# Reading the interface of a minibinder for a DUF433 protein

The starting design is a helical minibinder of 75 residues that lays its first and fourth helices against the target, an archaeal DUF433 domain-containing protein. Every structure and binding outcome here comes from prediction, and none has been measured.

Target: MGIVRDSDHSDGTPTVEGTGIRVKDIASAYEHSGYDPDEITQLYPDLTLADVHRALAYYYDHIEDFRSPSSEPTPA

Starting design: MSAAEVFEEFLEIAELLVSGDPARILRGYERFAELVEREPLARGMRAGRSLVRYVLAQIEDERLAERLRRAMARN

The predicted pose of the binder on its target:
Amino acid sequence: MGIVRDSDHSDGTPTVEGTGIRVKDIASAYEHSGYDPDEITQLYPDLTLADVHRALAYYYDHIEDFRSPSSEPTPA
Amino acid sequence: MSAAEVFEEFLEIAELLVSGDPARILRGYERFAELVEREPLARGMRAGRSLVRYVLAQIEDERLAERLRRAMARN
């Protein structure tokens, strides 16, 4: 599955295709809640390990598109 | 390598590992071992350590398992 955005809204939240699960929620589970990728597949059973890694790779490759509520995002 | 570049490698490896094809799975193990042997960031990242646990739980090739364990023991 790929990462998709709603083209009609141009700034729509990226999601894992077919699941509706937002990339930012997966990234938050990893960055904020401290869940490792294999644990994230347990939180979201519709995601494979590859889907989780795809979302995280997308997140870090497009990190300026996911503005943090805090003032300074931290690189991994 | 940057963190973003390492996450891209983890994605490519994870795609091989979940492929269901024994040849692709083996290639994923070998590619992962090579990455962690050469790249300290891959060894230190939580995602890398998580992927090591995932691989070691299912790998049957003891030579490759030992290689992974040795690589992860590096600083």

On helix 1, the binder's Phe7 nestles among target Tyr30, Leu56, Ala57 and Tyr60, while its Phe10, Leu11 and Ala14 follow the target helix that carries Leu49, Ala50, His53 and Arg54. On helix 4, the binder's Arg46, Ala47, Ser50 and Arg53 face target Tyr30 and the stretch from Gly34 to Asp38.

Each mutant is compared with the baseline, the best design so far, and its swaps are carried forward only if it becomes the new baseline. Residues belong to the binder unless marked as the target's.

## The loop contact and the middle of helix 1

Arg46 forms a salt bridge with target Asp36 and hydrogen bonds to the backbone of target Tyr30, Gly34 and Tyr35. What does asparagine in place of Arg46 do?

Prediction: The mutant is expected to be a weaker binder. It cannot be placed reliably on the target, probably because a short, neutral amide supplies neither the reach nor the charge of arginine.

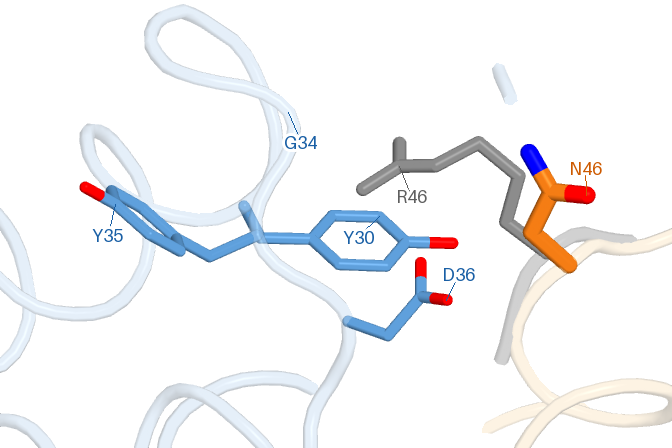
Asparagine (orange) in place of Arg46 (gray), laid onto the baseline pose, with target Tyr30, Gly34, Tyr35 and Asp36 in blue. In every panel, a dashed line is a polar contact in that particular model; the text goes by what most predictions agree on, which may be fewer bonds.

Leu11 rests against target His53 and Arg54. How does valine in place of Leu11 fare?

Prediction: Predicted binding is essentially unchanged, and leucine stays. Valine reaches the same partners, which suggests that leucine's extra length adds little.

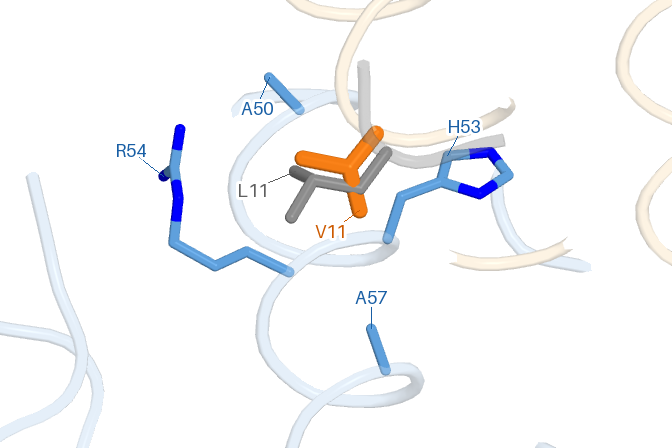
Valine in place of Leu11, with target Ala50, His53, Arg54 and Ala57.

Ala14 sits against target Leu49, Ala50 and His53. What follows from tyrosine in place of Ala14?

Prediction: Predicted affinity rises sharply, and Tyr14 enters the baseline. The tyrosine lies on target Leu49 and Ala50, while target His53 exchanges its contacts with binder positions 11 and 14 for one with Phe7. The gain may come from the ring covering more surface, or from a small shift in how the helix sits.

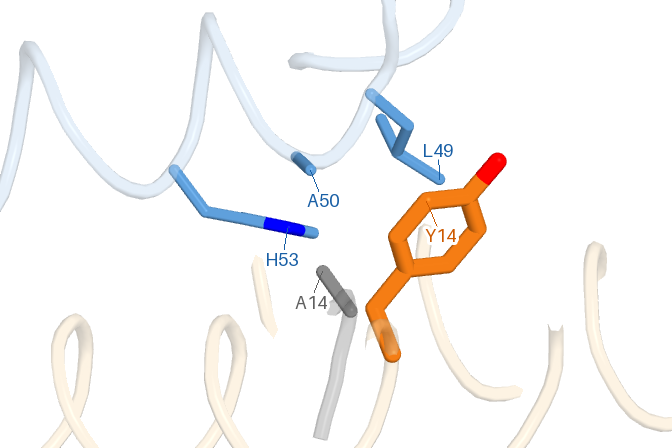
Tyrosine in place of Ala14, with target Leu49, Ala50 and His53.

Val18, a turn further along, has no lasting contact with the target. What about glutamate in place of Val18?

Prediction: This mutant is predicted to bind far worse. Glu18 finds no steady partner, and Ala47 loses its backbone hydrogen bond to target Tyr30. An unpaired charge near Tyr14 could be costly, but the contacts do not fully explain so large a drop.

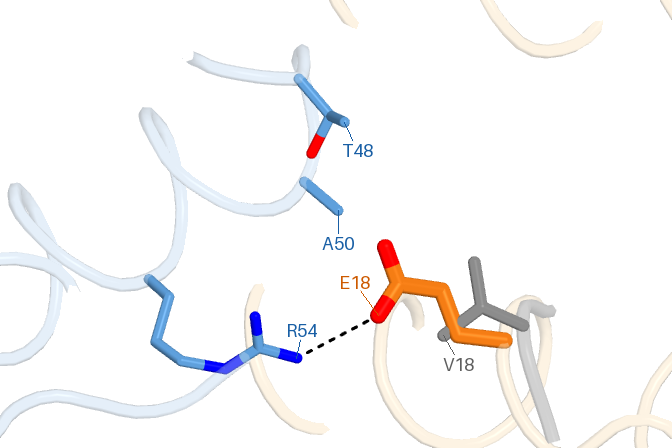
Glutamate in place of Val18, with the baseline laid onto the mutant's pose beside target Thr48, Ala50 and Arg54.

## The aromatic pocket and its rim

Phe7 is now surrounded by target Tyr30, His53, Leu56, Ala57 and Tyr60. What happens with tyrosine in place of Phe7?

Prediction: Predicted binding is greatly reduced, and no dependable bound arrangement emerges. The only addition is a hydroxyl, so the pocket probably lacks either room or a hydrogen-bond partner for it.

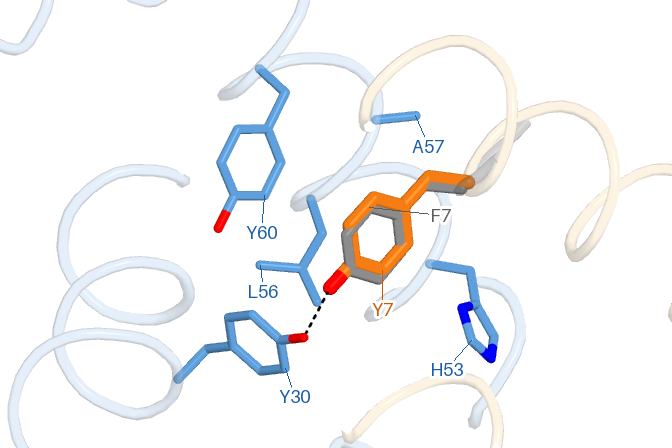
Tyrosine in place of Phe7, among target Tyr30, His53, Leu56, Ala57 and Tyr60.

Phe7 fills that pocket, Tyr14 covers target Leu49 and Ala50, the loop residue Glu39 has no steady target partner, and Ala47 meets target Tyr30 and Pro37. What is the combined effect of isoleucine in place of Phe7, alanine in place of Tyr14, tyrosine in place of Glu39 and serine in place of Ala47?

Prediction: The combination is expected to hurt badly, leaving the binder's position uncertain. Losing the rings at positions 7 and 14 is a plausible cause, though no swap can be singled out.

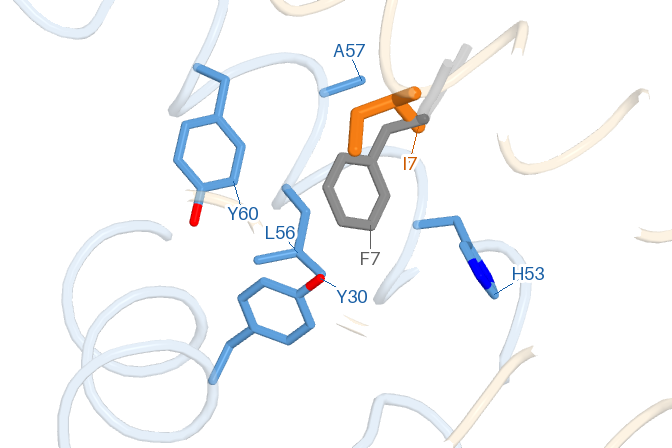
Isoleucine in place of Phe7, with target Tyr30, His53, Leu56, Ala57 and Tyr60.

Suppose the same swaps at positions 7 and 14 come with proline in place of Ala47, whose backbone bonds to target Tyr30, and arginine in place of Tyr54, which has no steady contact in this baseline. What then?

Prediction: Predicted affinity falls steeply, again without a trustworthy placement. Proline may distort helix 4, but its effect cannot be separated from the others.

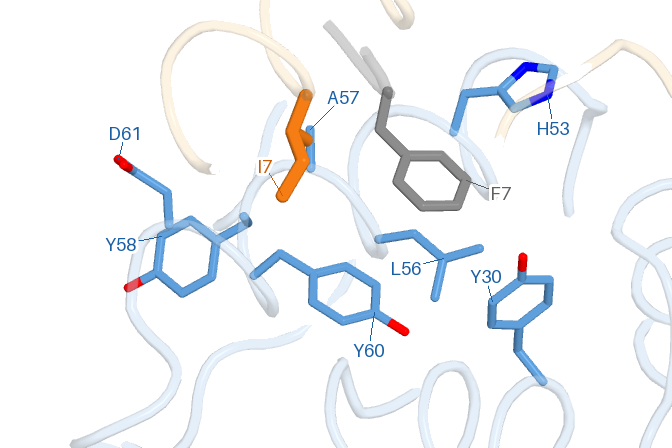
Isoleucine in place of Phe7, laid onto the baseline pose near target Tyr30, His53, Leu56, Ala57 and Tyr60.

Ala3 touches target Tyr60 at the pocket's rim. How does tyrosine in place of Ala3 compare?

Prediction: The mutant is expected to bind about as well, so Ala3 remains. Tyr3 also meets only target Tyr60, and much of its ring probably stays in solvent.

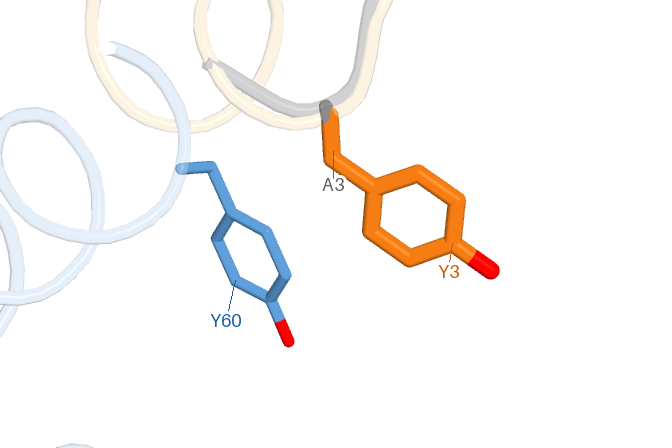
Tyrosine in place of Ala3, beside target Tyr60.

## Where helix lies against helix

With Tyr14 present, Leu11 leans on target Ala50 and Arg54. What comes of alanine in place of Leu11?

Prediction: The mutant is expected to be a much stronger binder, and Ala11 joins Tyr14 in the baseline. Alanine keeps the same partners, while Ala4 reaches target Ala57, Glu8 forms a salt bridge with target Arg54, and Glu15 meets target Ala50. A methyl group seems to let the helices draw closer. Valine, tried before Tyr14 arrived, may still have been too bulky for that.

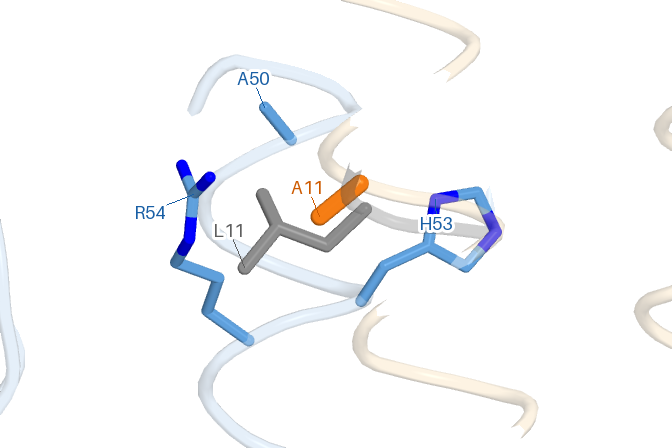
Alanine in place of Leu11, with target Ala50, His53 and Arg54.

Tyr14 still lies over target Leu49 and Ala50. What does alanine in place of Tyr14 do in this setting?

Prediction: Predicted binding is about the same, and the baseline keeps Tyr14. Ala14 touches the same residues. Ala11 moves from target Ala50 to target His53 and Arg46 gains a bond to the backbone of target Gly34, while the new contacts of Ala4 and Glu8 disappear. Tyrosine's advantage apparently depends on its neighbor, being large with Leu11 and negligible with Ala11.

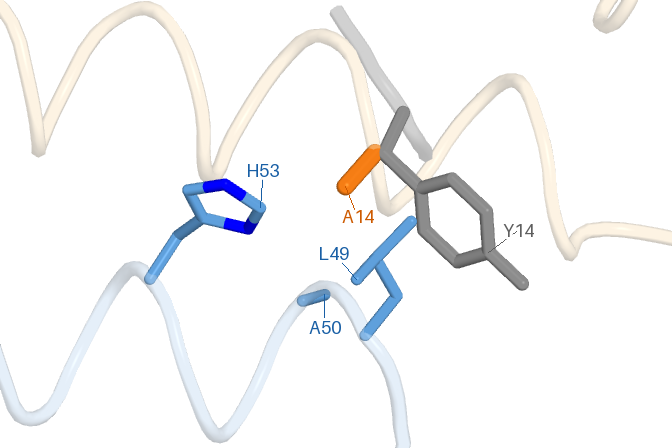
Alanine in place of Tyr14, with target Leu49, Ala50 and His53.

Phe10 touches target His53, Ala11 and Tyr14 together cover target Leu49, Ala50 and Arg54, and Tyr29 on helix 2 makes no steady target contact. What results from leucine in place of Phe10, valine in place of Ala11, alanine in place of Tyr14 and methionine in place of Tyr29?

Prediction: A far weaker binder is expected. Leu10 contacts target His53 and adds a backbone hydrogen bond to it, Val11 meets target His53 and Arg54, Ala14 keeps tyrosine's partners, and Met29 stays out of the interface. Ala4 loses target Ala57 and Glu8 its salt bridge, but Ala14 alone did that harmlessly. Renewed bulk at position 11 is a reasonable, unproven suspect.

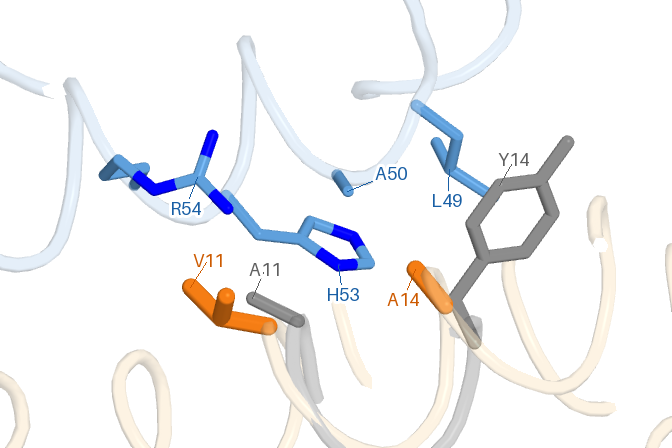
Valine in place of Ala11 and alanine in place of Tyr14, with target Leu49, Ala50, His53 and Arg54.

## Helix 4 and the target loop

Ala47 tucks against target Tyr30 and Pro37, with a backbone hydrogen bond to that tyrosine. How does valine in place of Ala47 fare?

Prediction: Predicted affinity falls a long way. Val47 touches target Pro37 and His53 but loses target Tyr30, hydrogen bond included. The branched side chain probably holds the binder's backbone too far away.

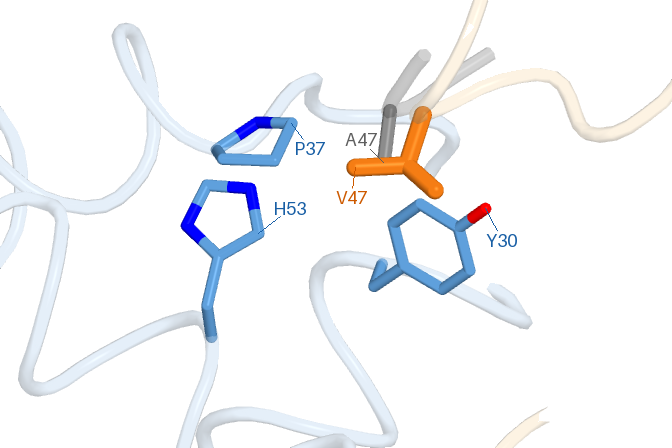
Valine in place of Ala47, with target Tyr30, Pro37 and His53.

Ala11 faces target Ala50 and Arg54, Arg46 and Ala47 hold target Tyr30 and the region around Asp36, and Leu51 has no lasting contact. What follows from lysine in place of Ala11, threonine in place of Arg46, isoleucine in place of Ala47 and valine in place of Leu51?

Prediction: The mutant is predicted to bind much worse, and no convincing complex forms. It enlarges two closely fitted alanines and removes the arginine, any of which could contribute.

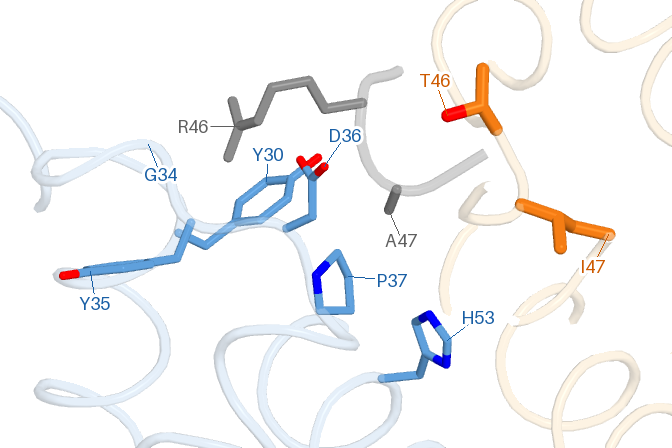
Threonine in place of Arg46 and isoleucine in place of Ala47, laid onto the baseline pose with target Tyr30, Gly34 to Pro37, and His53.

In this baseline, Arg46 pairs with target Asp36 and bonds to the backbone of target Tyr30 and Tyr35. What about tyrosine in place of Arg46?

Prediction: The swap is expected to hurt. Tyr46 rests on target Tyr30 and Asp36 and bonds to the backbone of target Gly34, while Ser50 gains a hydrogen bond to target Asp36. These apparently cannot replace arginine's salt bridge and backbone bonds, which fits the result with asparagine.

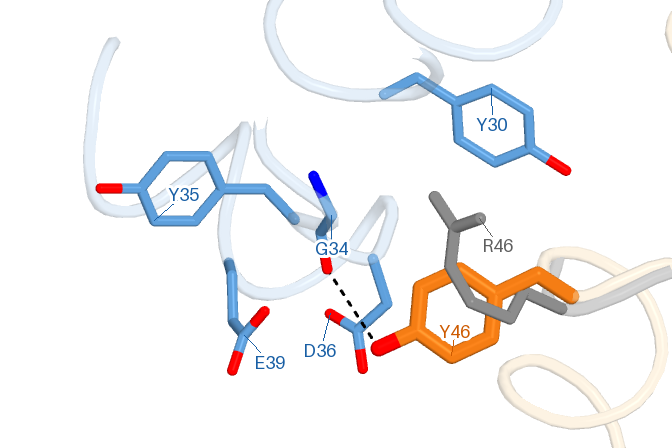
Tyrosine in place of Arg46, with target Tyr30, Gly34, Tyr35 and Asp36.

## The flanks of the interface

Glu8 and Glu15 form salt bridges with target Arg54, Tyr14 covers target Leu49 and Ala50, and Val18 has no steady partner. What is the effect of glutamine in place of Glu8, alanine in place of Tyr14, tryptophan in place of Glu15 and glutamate in place of Val18?

Prediction: Predicted binding is improved, and all four swaps enter the baseline. Both salt bridges go, with Gln8 only grazing target Arg54 and Ala57 and Trp15 brushing target Ala50. Ala14 keeps tyrosine's partners. Glu18 now lies against target Thr48 and Leu49 and hydrogen bonds to the backbone of target Leu49 and Ala50.

Those residues begin a helix, where exposed amide groups suit a carboxylate. Glu18 failed to engage them alongside Leu11 and Tyr14, so smaller neighbors may be what gives it access. Even so, the gain belongs to the set of swaps as a whole.

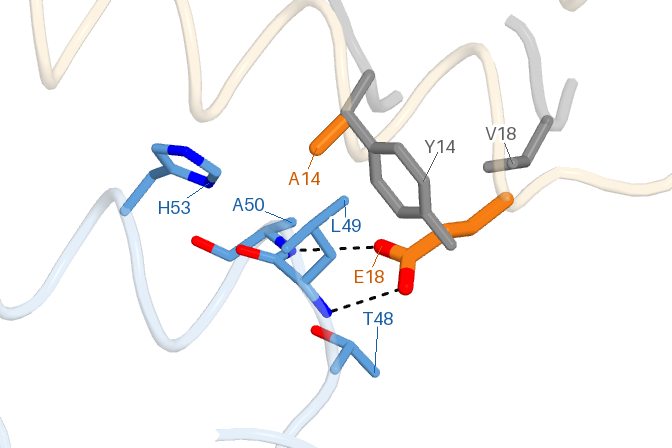
Alanine in place of Tyr14 and glutamate in place of Val18, with target Thr48, Leu49, Ala50 and His53.

Phe10 lies against target His53. What does leucine in place of Phe10 do on its own?

Prediction: Predicted affinity holds roughly level, and Phe10 stays. Leucine keeps the contact, suggesting that a sizeable hydrophobic group suffices without a ring.

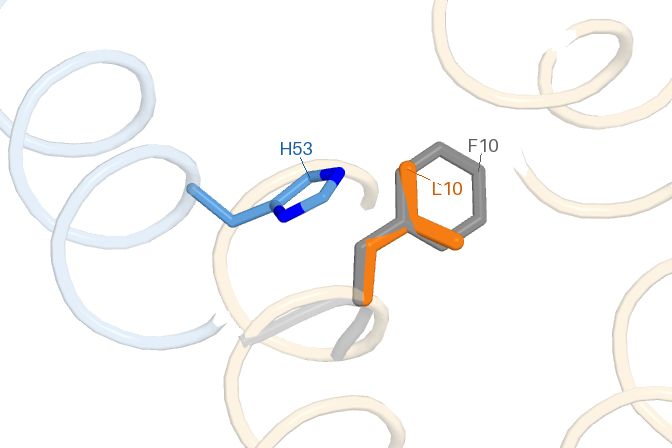
Leucine in place of Phe10, beside target His53.

Tyr54 touches target Leu49 in this baseline. How does arginine in place of Tyr54 compare?

Prediction: Little change in binding is expected, so tyrosine remains. The arginine still meets target Leu49 and adds a salt bridge with target Asp38. An exposed ion pair may only just repay the cost of shedding water.

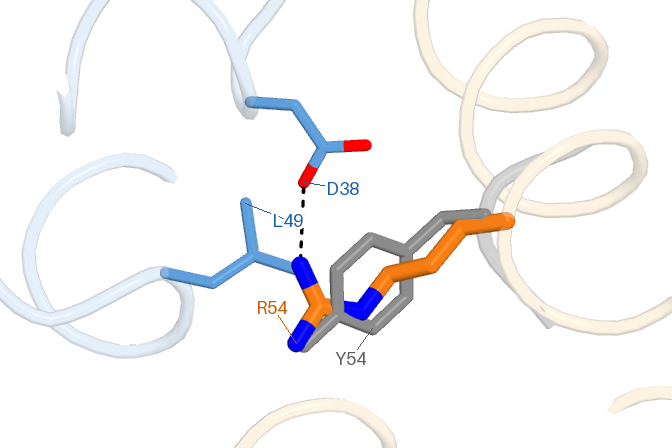
Arginine in place of Tyr54, with target Asp38 and Leu49.

Phe10 and Ala11 share target His53, Ala11 also meets target Arg54, and target Leu49 is touched by the binder's Tyr54 and, faintly, its Leu51. What happens with serine in place of Phe10, valine in place of Ala11, valine in place of Leu51 and tryptophan in place of Tyr54?

Prediction: Predicted binding is severely reduced, and the binder has no well-defined seat. Lost hydrophobic cover at position 10 and crowding at position 11 are both plausible, though neither is isolated here.

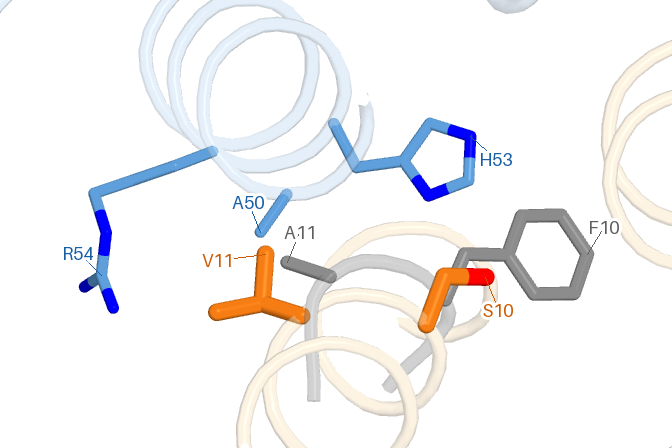
Valine in place of Ala11 and serine in place of Phe10, with target Ala50, His53 and Arg54.

Ala3 still rests on target Tyr60. What comes of histidine in place of Ala3?

Prediction: Predicted binding is effectively unchanged, and alanine is kept. Like tyrosine, histidine meets only target Tyr60, as might be expected at a tolerant edge.

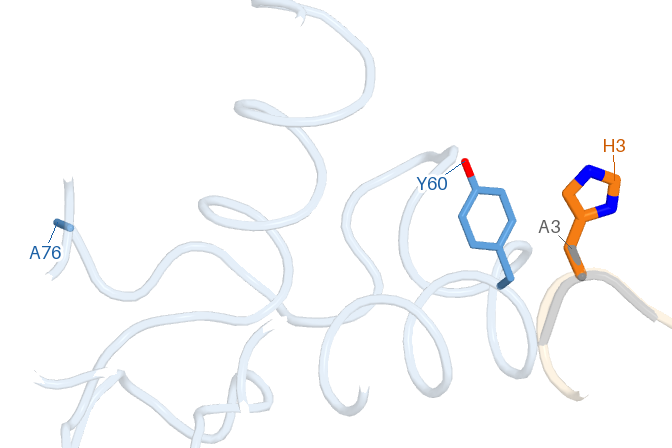
Histidine in place of Ala3, with target Tyr60 and Ala76.

## The whole interface

The best design has glutamine in place of Glu8, alanine in place of Leu11, tryptophan in place of Glu15 and glutamate in place of Val18, with alanine at position 14 as at the start. Its interface is modelled with confidence, and it is predicted to bind far better than the starting design.

Final design: MSAAEVFQEFAEIAWLLESGDPARILRGYERFAELVEREPLARGMRAGRSLVRYVLAQIEDERLAERLRRAMARN

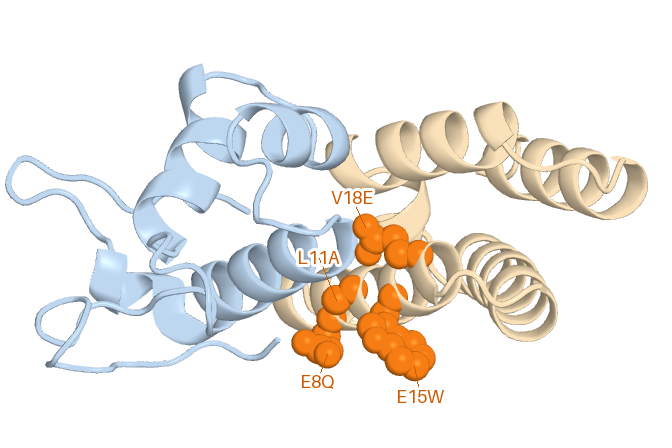
The whole final complex, with the target pale blue, the binder pale orange and the side chains that differ from the start as orange spheres.

The predictions favor two anchors. One is phenylalanine at position 7, in the pocket formed by target Tyr30, His53, Leu56, Ala57 and Tyr60. The other is arginine at position 46, pairing with target Asp36 and bonding to the nearby backbone. They also favor alanine at positions 11 and 47, where the binder appears to approach most closely.

Glutamate at position 18 can cap the target helix at Leu49 and Ala50, but it is favored only in the design that also carries Gln8, Ala11, Ala14 and Trp15. Tyrosine at position 14 is expected to help beside Leu11 and is dispensable beside Ala11. Position 10 accepts phenylalanine or leucine, position 54 tyrosine or arginine, and position 3 small or aromatic side chains.

The predictions argue against adding a hydroxyl to Phe7, putting a neutral residue in place of Arg46, enlarging Ala11 or Ala47, and introducing Glu18 where it cannot reach the target's backbone.